The target is an Lrp/AsnC ligand binding domain-containing protein from Actinomycetota, and the starting design is a 90-residue minibinder.

Target sequence: MASESRSQHNFDYNACSDGDRRGGRPVAVSAYILIQATVSAANVASDIRTLDGVESADDVSGPYDVIVRATAPDMDGLGQLVVARIQSVEGVTRTLTCPVVEL

Starting design: SKLNIYAIGISEDDGKLVLGPPGLLDASEEEREEYKNEVLDTLKNKYGIPDEILELVEELFDAVANEESEEEIMKIQFKIIEKLREFKAN

Predicted structure:
Amino acid sequence: MASESRSQHNFDYNACSDGDRRGGRPVAVSAYILIQATVSAANVASDIRTLDGVESADDVSGPYDVIVRATAPDMDGLGQLVVARIQSVEGVTRTLTCPVVEL
Amino acid sequence: SKLNIYAIGISEDDGKLVLGPPGLLDASEEEREEYKNEVLDTLKNKYGIPDEILELVEELFDAVANEESEEEIMKIQFKIIEKLREFKAN
Repeated sequence: MASESRSQHNFDYNACSDGDRRGGRPVAVSAYILIQATVSAANVASDIRTLDGVESADDVSGPYDVIVRATAPDMDGLGQLVVARIQSVEGVTRTLTCPVVEL
Repeated sequence: SKLNIYAIGISEDDGKLVLGPPGLLDASEEEREEYKNEVLDTLKNKYGIPDEILELVEELFDAVANEESEEEIMKIQFKIIEKLREFKAN
């Protein structure tokens, strides 16, 4: 296995499947991501806004400190955005991802 | 109209389902139950969602209300999404 990389591997295989374009567009997934942050972390929303896939990040009051709106090309992409990028922003202590799906 | 993102719910603008946390933090167990039943009823009667998926949505409501871990909640969310996509593809 080649590692994790690639495609046939890890594929950012993607474009390779072009045989059917009709409803063939990838089904992007949108989510709200609710952020709890330490009280001393002043830049959480602005740092999150710099991440690819983040459409907005706004400070709010209530049980969460920042509400993020994001879109990813698929569920794996959403998970990576949350776990690898958003959760790594300094000051973020908890996240809760709220996917939005079309009925 | 704006979606209240504090709750698992259905956006009336687009017919979208948000698989999120419990809605009203101060809501009583009775209020949460009524809201859950309203969402399940809408999914079933307006959108034709099959019982298998409705059971997962109910499980999601319970997991959020019981404050289960983020990992457990995500497992349920991903399963709902997978099943919804299978349902719509058929």

All structures and outcomes here are model predictions, not experimental results.

The binder lays a short strand alongside the target's last strand, with backbone hydrogen bonds from binder G15, L17 and L19 to target L103, V101 and P99. Its third helix follows the same stretch, from E70 at target T95 to K88 at target L103, while its early loops rest on target Y32, L34, P63 and I67. Each candidate mutates the binder and is compared with the reference, the best design so far.

The first candidate combines I5L and L84Q. Loop residue I5 rests on target Y32 and I67, and L84, in the third helix, on target V101 and L103. The variant is predicted to associate as readily as the reference, which stays. L5 only grazes target L34. Q84 keeps target V101 and trades L103 for a hydrogen bond to the E102 backbone, perhaps an even exchange.

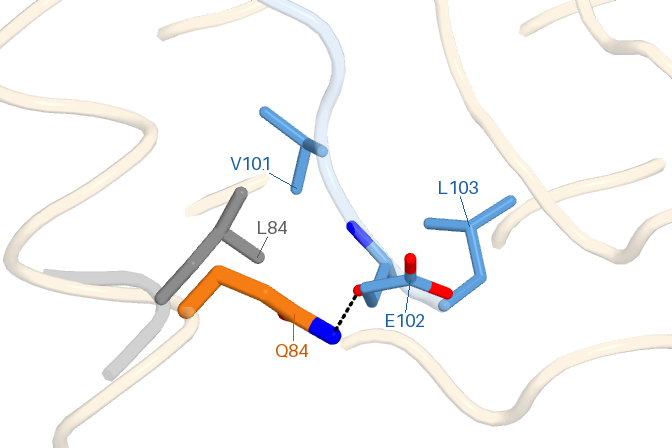
L84Q beside target V101, E102 and L103, with the old side chain gray, the new one orange and target residues blue. The close-ups each come from a single predicted structure, whose polar contacts are dashed; a bond that most other predictions lack is treated as absent in the text.

Next come I5K and V18D, the latter replacing a strand valine that lies against target V100. Adding them should leave predicted binding unchanged, so neither is kept. The pose shifts, K5 has no lasting contact, and D18 merely brushes target P99 and V100. Neither hydrophobic side chain seems essential.

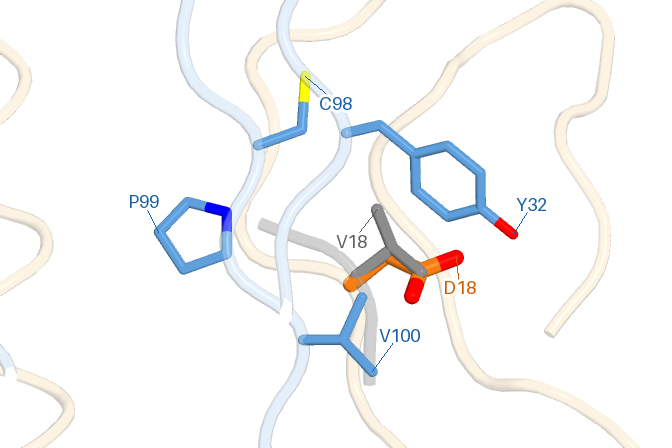
V18D with target Y32, C98, P99 and V100.

L17Y and Q77R alter a strand leucine that contacts target V101 and L103, and a helix glutamine that bonds to the target's T97 backbone and touches P99. Predicted engagement is reduced, and the pair is dropped. No reliable pose emerges; either larger side chain might crowd the target's strand.

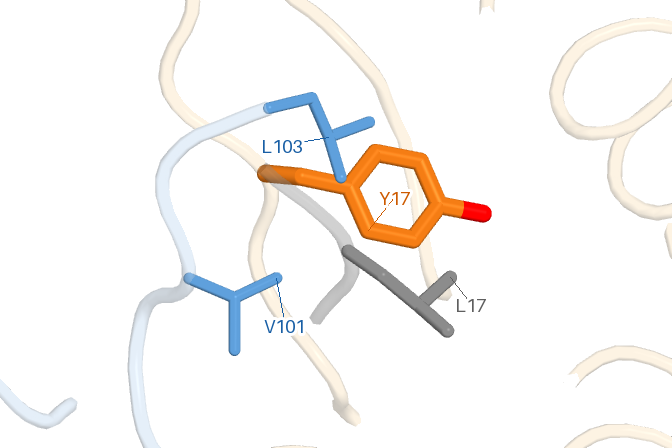
L17Y with target V101 and L103.

L3K and I8K put lysines in the opening loop, where L3 touches target Y32 and I8 has no regular partner. This variant is predicted to associate far more readily and becomes the reference. Neither lysine settles on the target, although binder R85 gains a hydrogen bond to the target's A28 backbone. The contacts do not explain so large a gain.

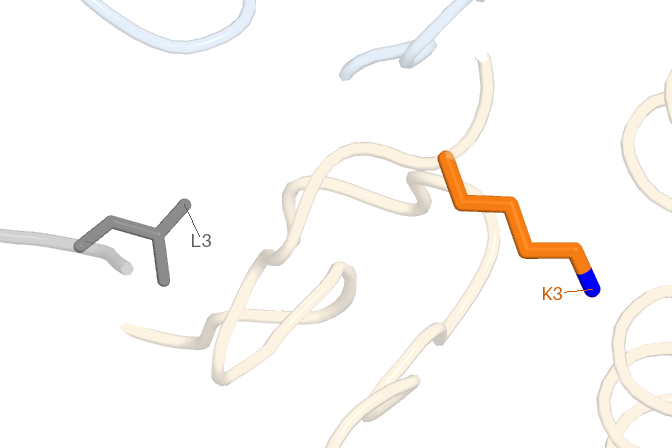
L3K, with the old binder overlaid on the new pose.

N4W and L19Y change a loop asparagine with no stable contact and the leucine whose backbone bonds to target P99. Binding is expected to be much weaker, so both are discarded. W4 finds no partner, while Y19 leans on target P99 without the backbone bond. The shifted pose suggests disturbed strand pairing.

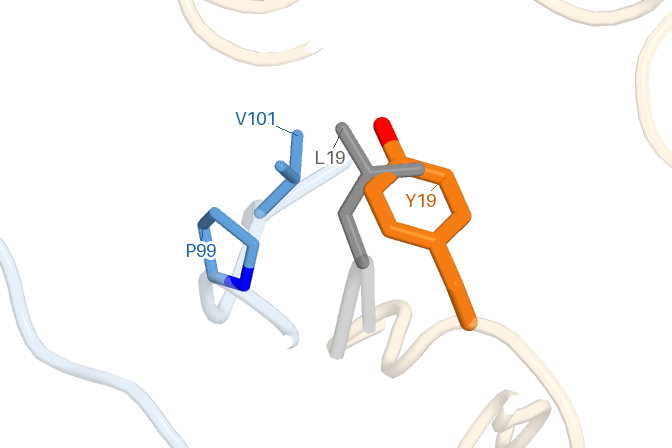
L19Y near target P99 and V101, with the old binder overlaid on the new pose.

E70H and L84E both fall in the third helix, where E70 hydrogen-bonds to target T95 and L84 covers target V101 and L103. Modelled engagement drops sharply, and the reference stands. In a shifted pose, H70 bonds to target Y64 and R94, and E84 retains only V101. Losing the carboxylate at 70 or placing one against a hydrophobic patch could each be costly.

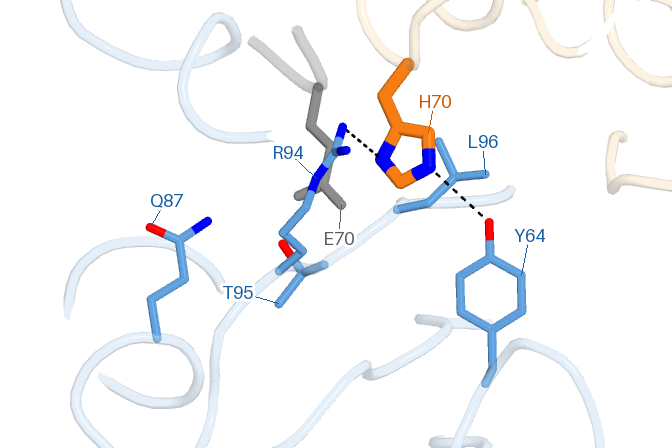
E70H with target Y64, Q87, R94, T95 and L96.

I10A and E68K change loop residues that have no persistent target contact. The variant is predicted to associate more readily and takes over as the reference. A10 just reaches target L103, and K68 target R94. The pose shifts, bringing binder L19 onto target V101 and binder P21 onto target L34, so the benefit may be indirect.

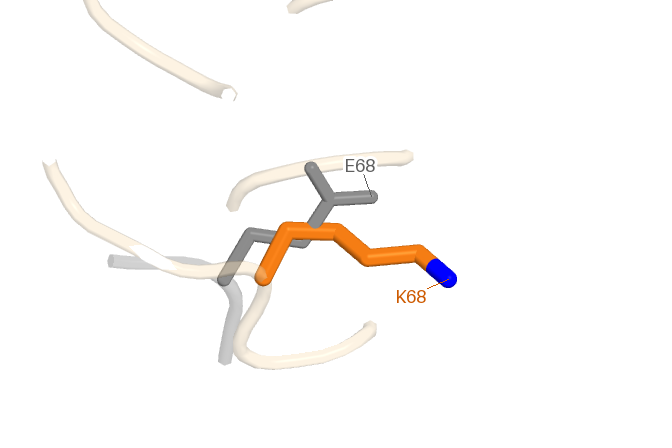
E68K, with the old binder overlaid on the new pose.

E70H now joins I73L. In this reference, E70 bonds to target Y13, and its helix neighbor I73 sits against target L96. The pair should make predicted binding much weaker and is set aside. H70 contacts target T95 and L96, but L73 nearly loses L96. Histidine appears a poor substitute for glutamate here, though it is never tested alone.

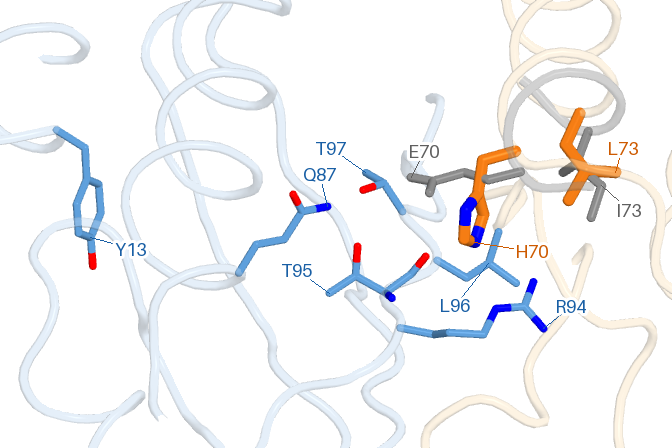
E70H and I73L with target Y13, Q87, R94, T95, L96 and T97.

A7L and L25E replace a loop alanine without steady contact and a loop leucine resting on target L34 and I67. Predicted engagement is greatly reduced, so neither is retained. L7 stays unengaged, and E25 lies against target P63 as the pose moves. A carboxylate probably suits the leucine's hydrophobic site poorly.

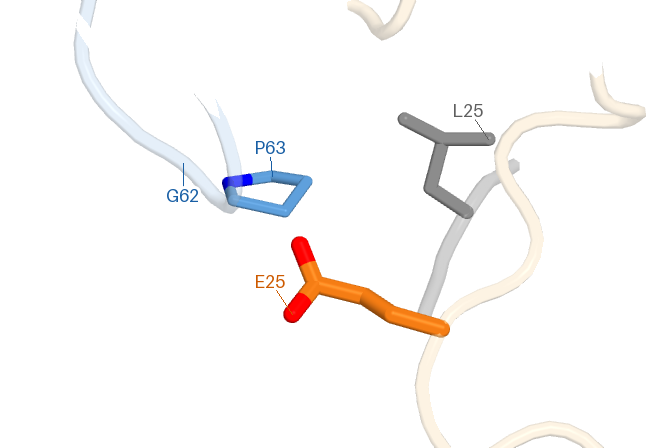
L25E near target G62 and P63, with the old binder overlaid on the new pose.

K16V and L17F act on the binder's strand, where K16 lies across target V100 and E102, and L17 across target V101 and L103. The variant is predicted to associate far less readily and is rejected. The pose shifts and V16 makes only glancing contact. F17 keeps its backbone bond but no longer packs against target V101, suggesting that the ring fits less well than leucine.

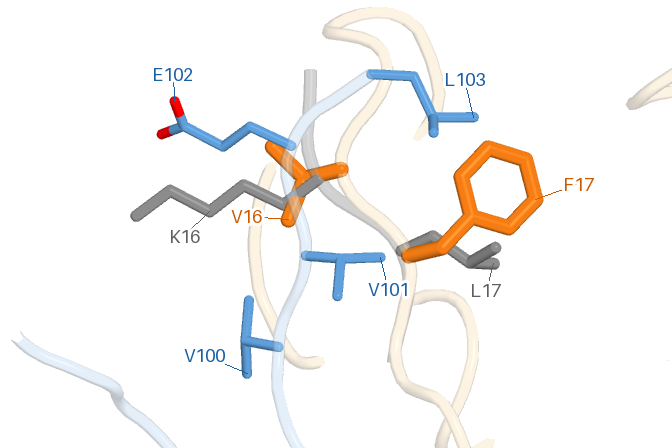
L17F and K16V with target V100, V101, E102 and L103.

L19K comes with D26E. L19 bonds to the target's P99 backbone and covers V101, while loop residue D26 skims target S61 and G62. Binding is expected to weaken greatly, and the reference holds. The model cannot place this binder with confidence, possibly because lysine brings a charge to a nonpolar surface.

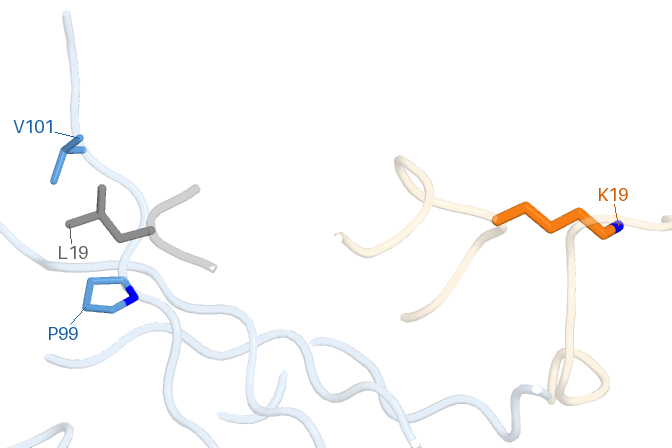
L19K near target P99 and V101, with the variant overlaid on the earlier pose.

A10Y and F78W enlarge an alanine that grazes target L103 and a helix phenylalanine lying on target C16 and M75. Computed engagement is reduced, so both are dropped. Y10 makes no lasting contact, and W78 keeps target M75 but loses C16. The extra bulk apparently finds no pocket to fill.

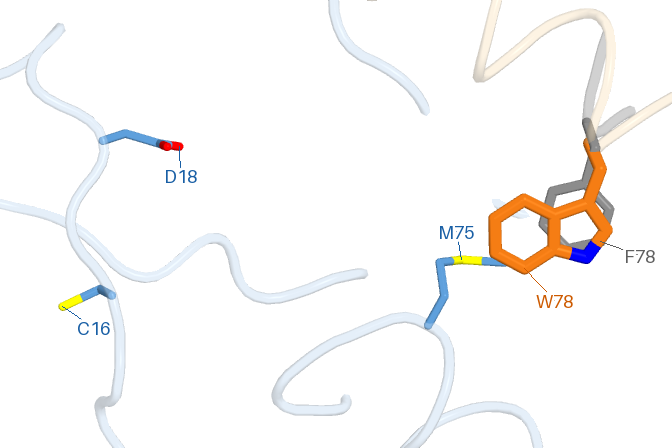
F78W with target C16, D18 and M75.

K3F and V64I replace the unengaged lysine at 3 and a valine in the second helix that touches target L96. This variant is predicted to associate more readily, making it the new reference. F3 reaches target V60, I64 stays on target L96, and binder P21 regains L96. Added hydrophobic contact is a plausible cause, though the credit cannot be divided.

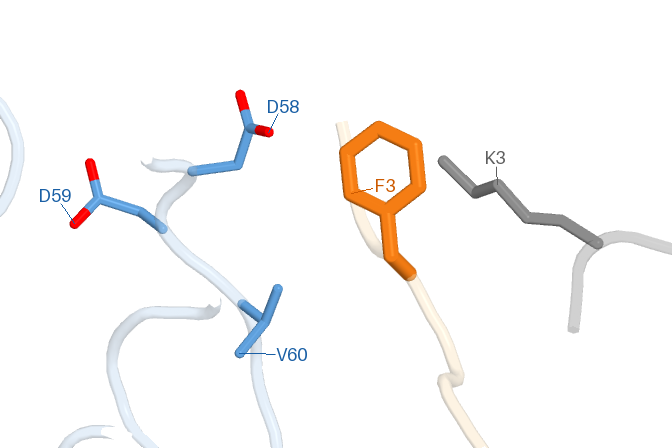
K3F near target D58, D59 and V60, with the old binder overlaid on the new pose.

A7F and L25E change the still unengaged A7 and the leucine now resting on target L34 and Y64. Adding them should weaken predicted binding, and they are not kept. Neither new side chain holds onto the target, which again suggests that position 25 needs hydrophobic character.

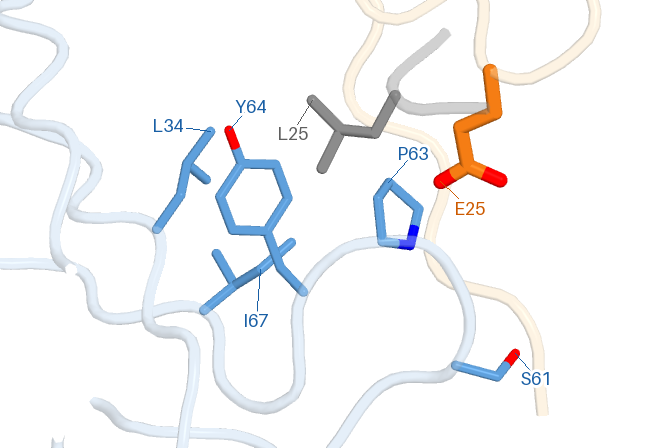
L25E with target L34, S61, P63, Y64 and I67.

D26E and Y35F are conservative mutations: D26 brushes target P63, and Y35, in the first helix, has no regular target contact. Predicted engagement is reduced, leaving the reference in place. E26 grazes target S61 and F35 remains unengaged, so the contacts offer no clear explanation.

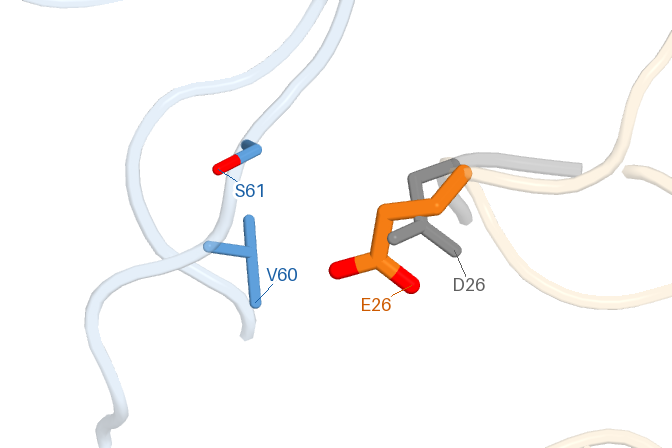
D26E near target V60 and S61, with the old binder overlaid on the new pose.

A7F is then paired with E38K in the first helix; neither original residue has a steady target partner. The variant is predicted to associate about as readily as the reference, which stays. Both new side chains also remain free of the target. This tolerance points toward L25E as the liability in the earlier A7F candidate.

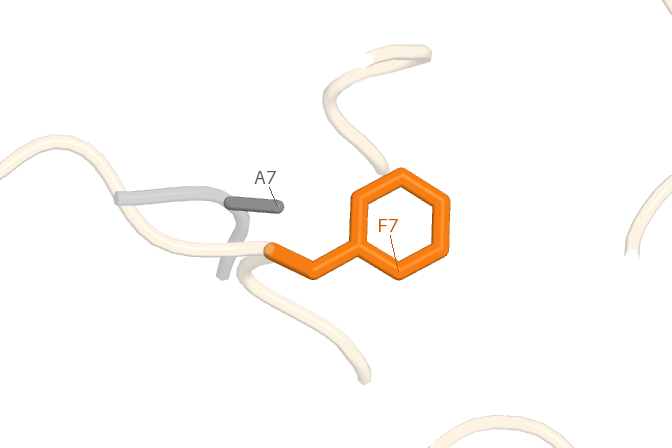
A7F, with the old binder overlaid on the new pose.

K2L and L17R alter an unengaged terminal lysine and the strand leucine on target V101 and L103. Binding is expected to be much weaker, so the pair is discarded. The pose shifts and L2 barely reaches target P63. Like phenylalanine, R17 preserves the backbone bond but loses packing on target V101, suggesting that strand pairing alone is insufficient.

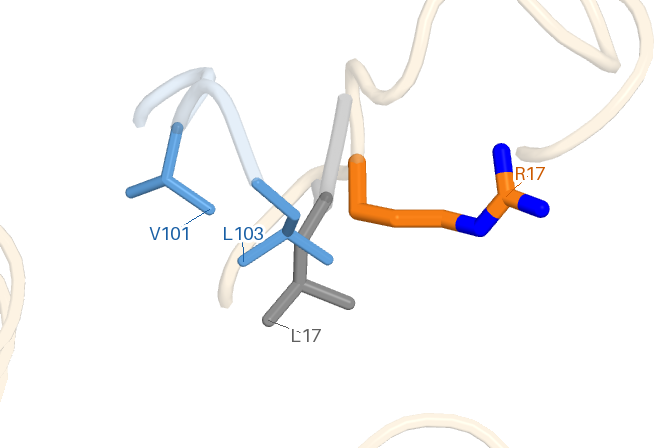
L17R with target V101 and L103.

F3L and D26Y replace the ring on target V60 and the aspartate at the edge of target P63. Modelled engagement falls, and the reference is unchanged. Neither replacement makes stable contact, and binder E70 loses its bonds to target T97. Leucine may be too short to reach target V60, though D26Y could also contribute.

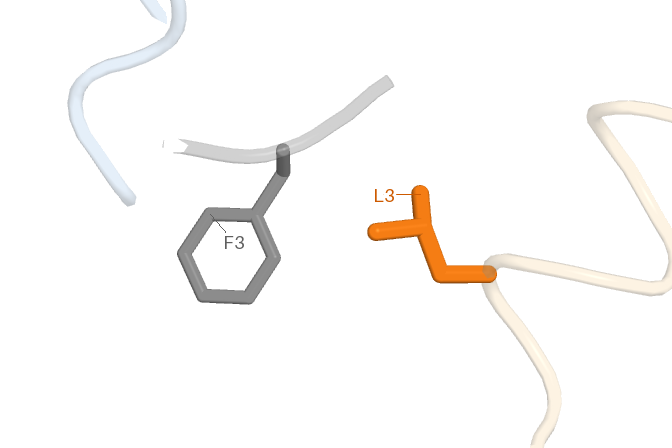
F3L, with the old binder overlaid on the new pose.

M74G and I81N change the third helix, where M74 lies on target T97 and I81 on target M75, P99 and V101. The variant is predicted to associate far less readily and is rejected. It has no dependable pose. Both mutations remove hydrophobic surface, and glycine may also destabilize the helix.

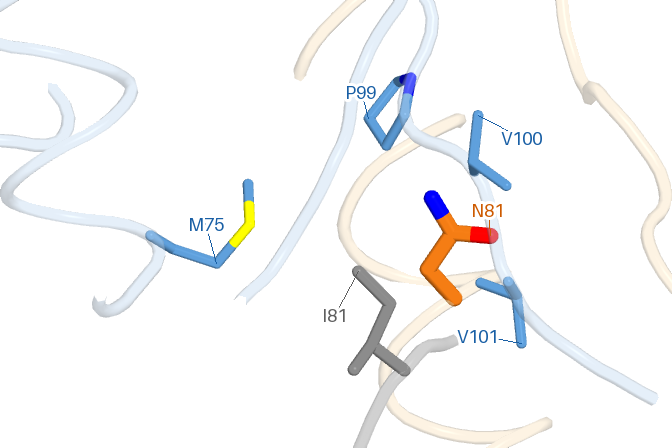
I81N with target M75, P99, V100 and V101.

The best design overall is the K3F and V64I candidate, carrying L3F, I8K, I10A, V64I and E68K relative to the start. It is predicted to bind far better than the starting design, with a confidently modelled interface.

Final design: SKFNIYAKGASEDDGKLVLGPPGLLDASEEEREEYKNEVLDTLKNKYGIPDEILELVEELFDAIANEKSEEEIMKIQFKIIEKLREFKAN

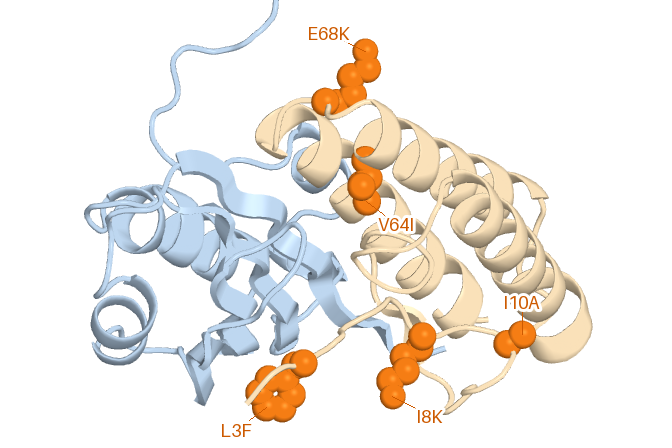
The final complex, with the target pale blue, the binder pale orange and side chains that differ from the start as orange spheres.

The predictions favor a binder that pairs its backbone with target P99, V101 and L103 and covers that strand with aliphatic side chains, notably binder L17, L19 and I81. They also favor hydrophobic residues at binder 25 against target L34 and Y64, at 64 and 73 against target L96, and at 74 against target T97, with phenylalanines at 3 and 78 reaching target V60 and M75. Binder E70 and Q77 supply hydrogen bonds around target T95 and T97.

Binder positions 5, 18 and 38 appear tolerant, and 84 accepts glutamine. Because mutations come in pairs, individual preferences remain inferences, but the predictions argue against aromatic or charged residues at 17 and 19, glutamate at 25, histidine at 70, and stripping the third helix of its hydrophobic face.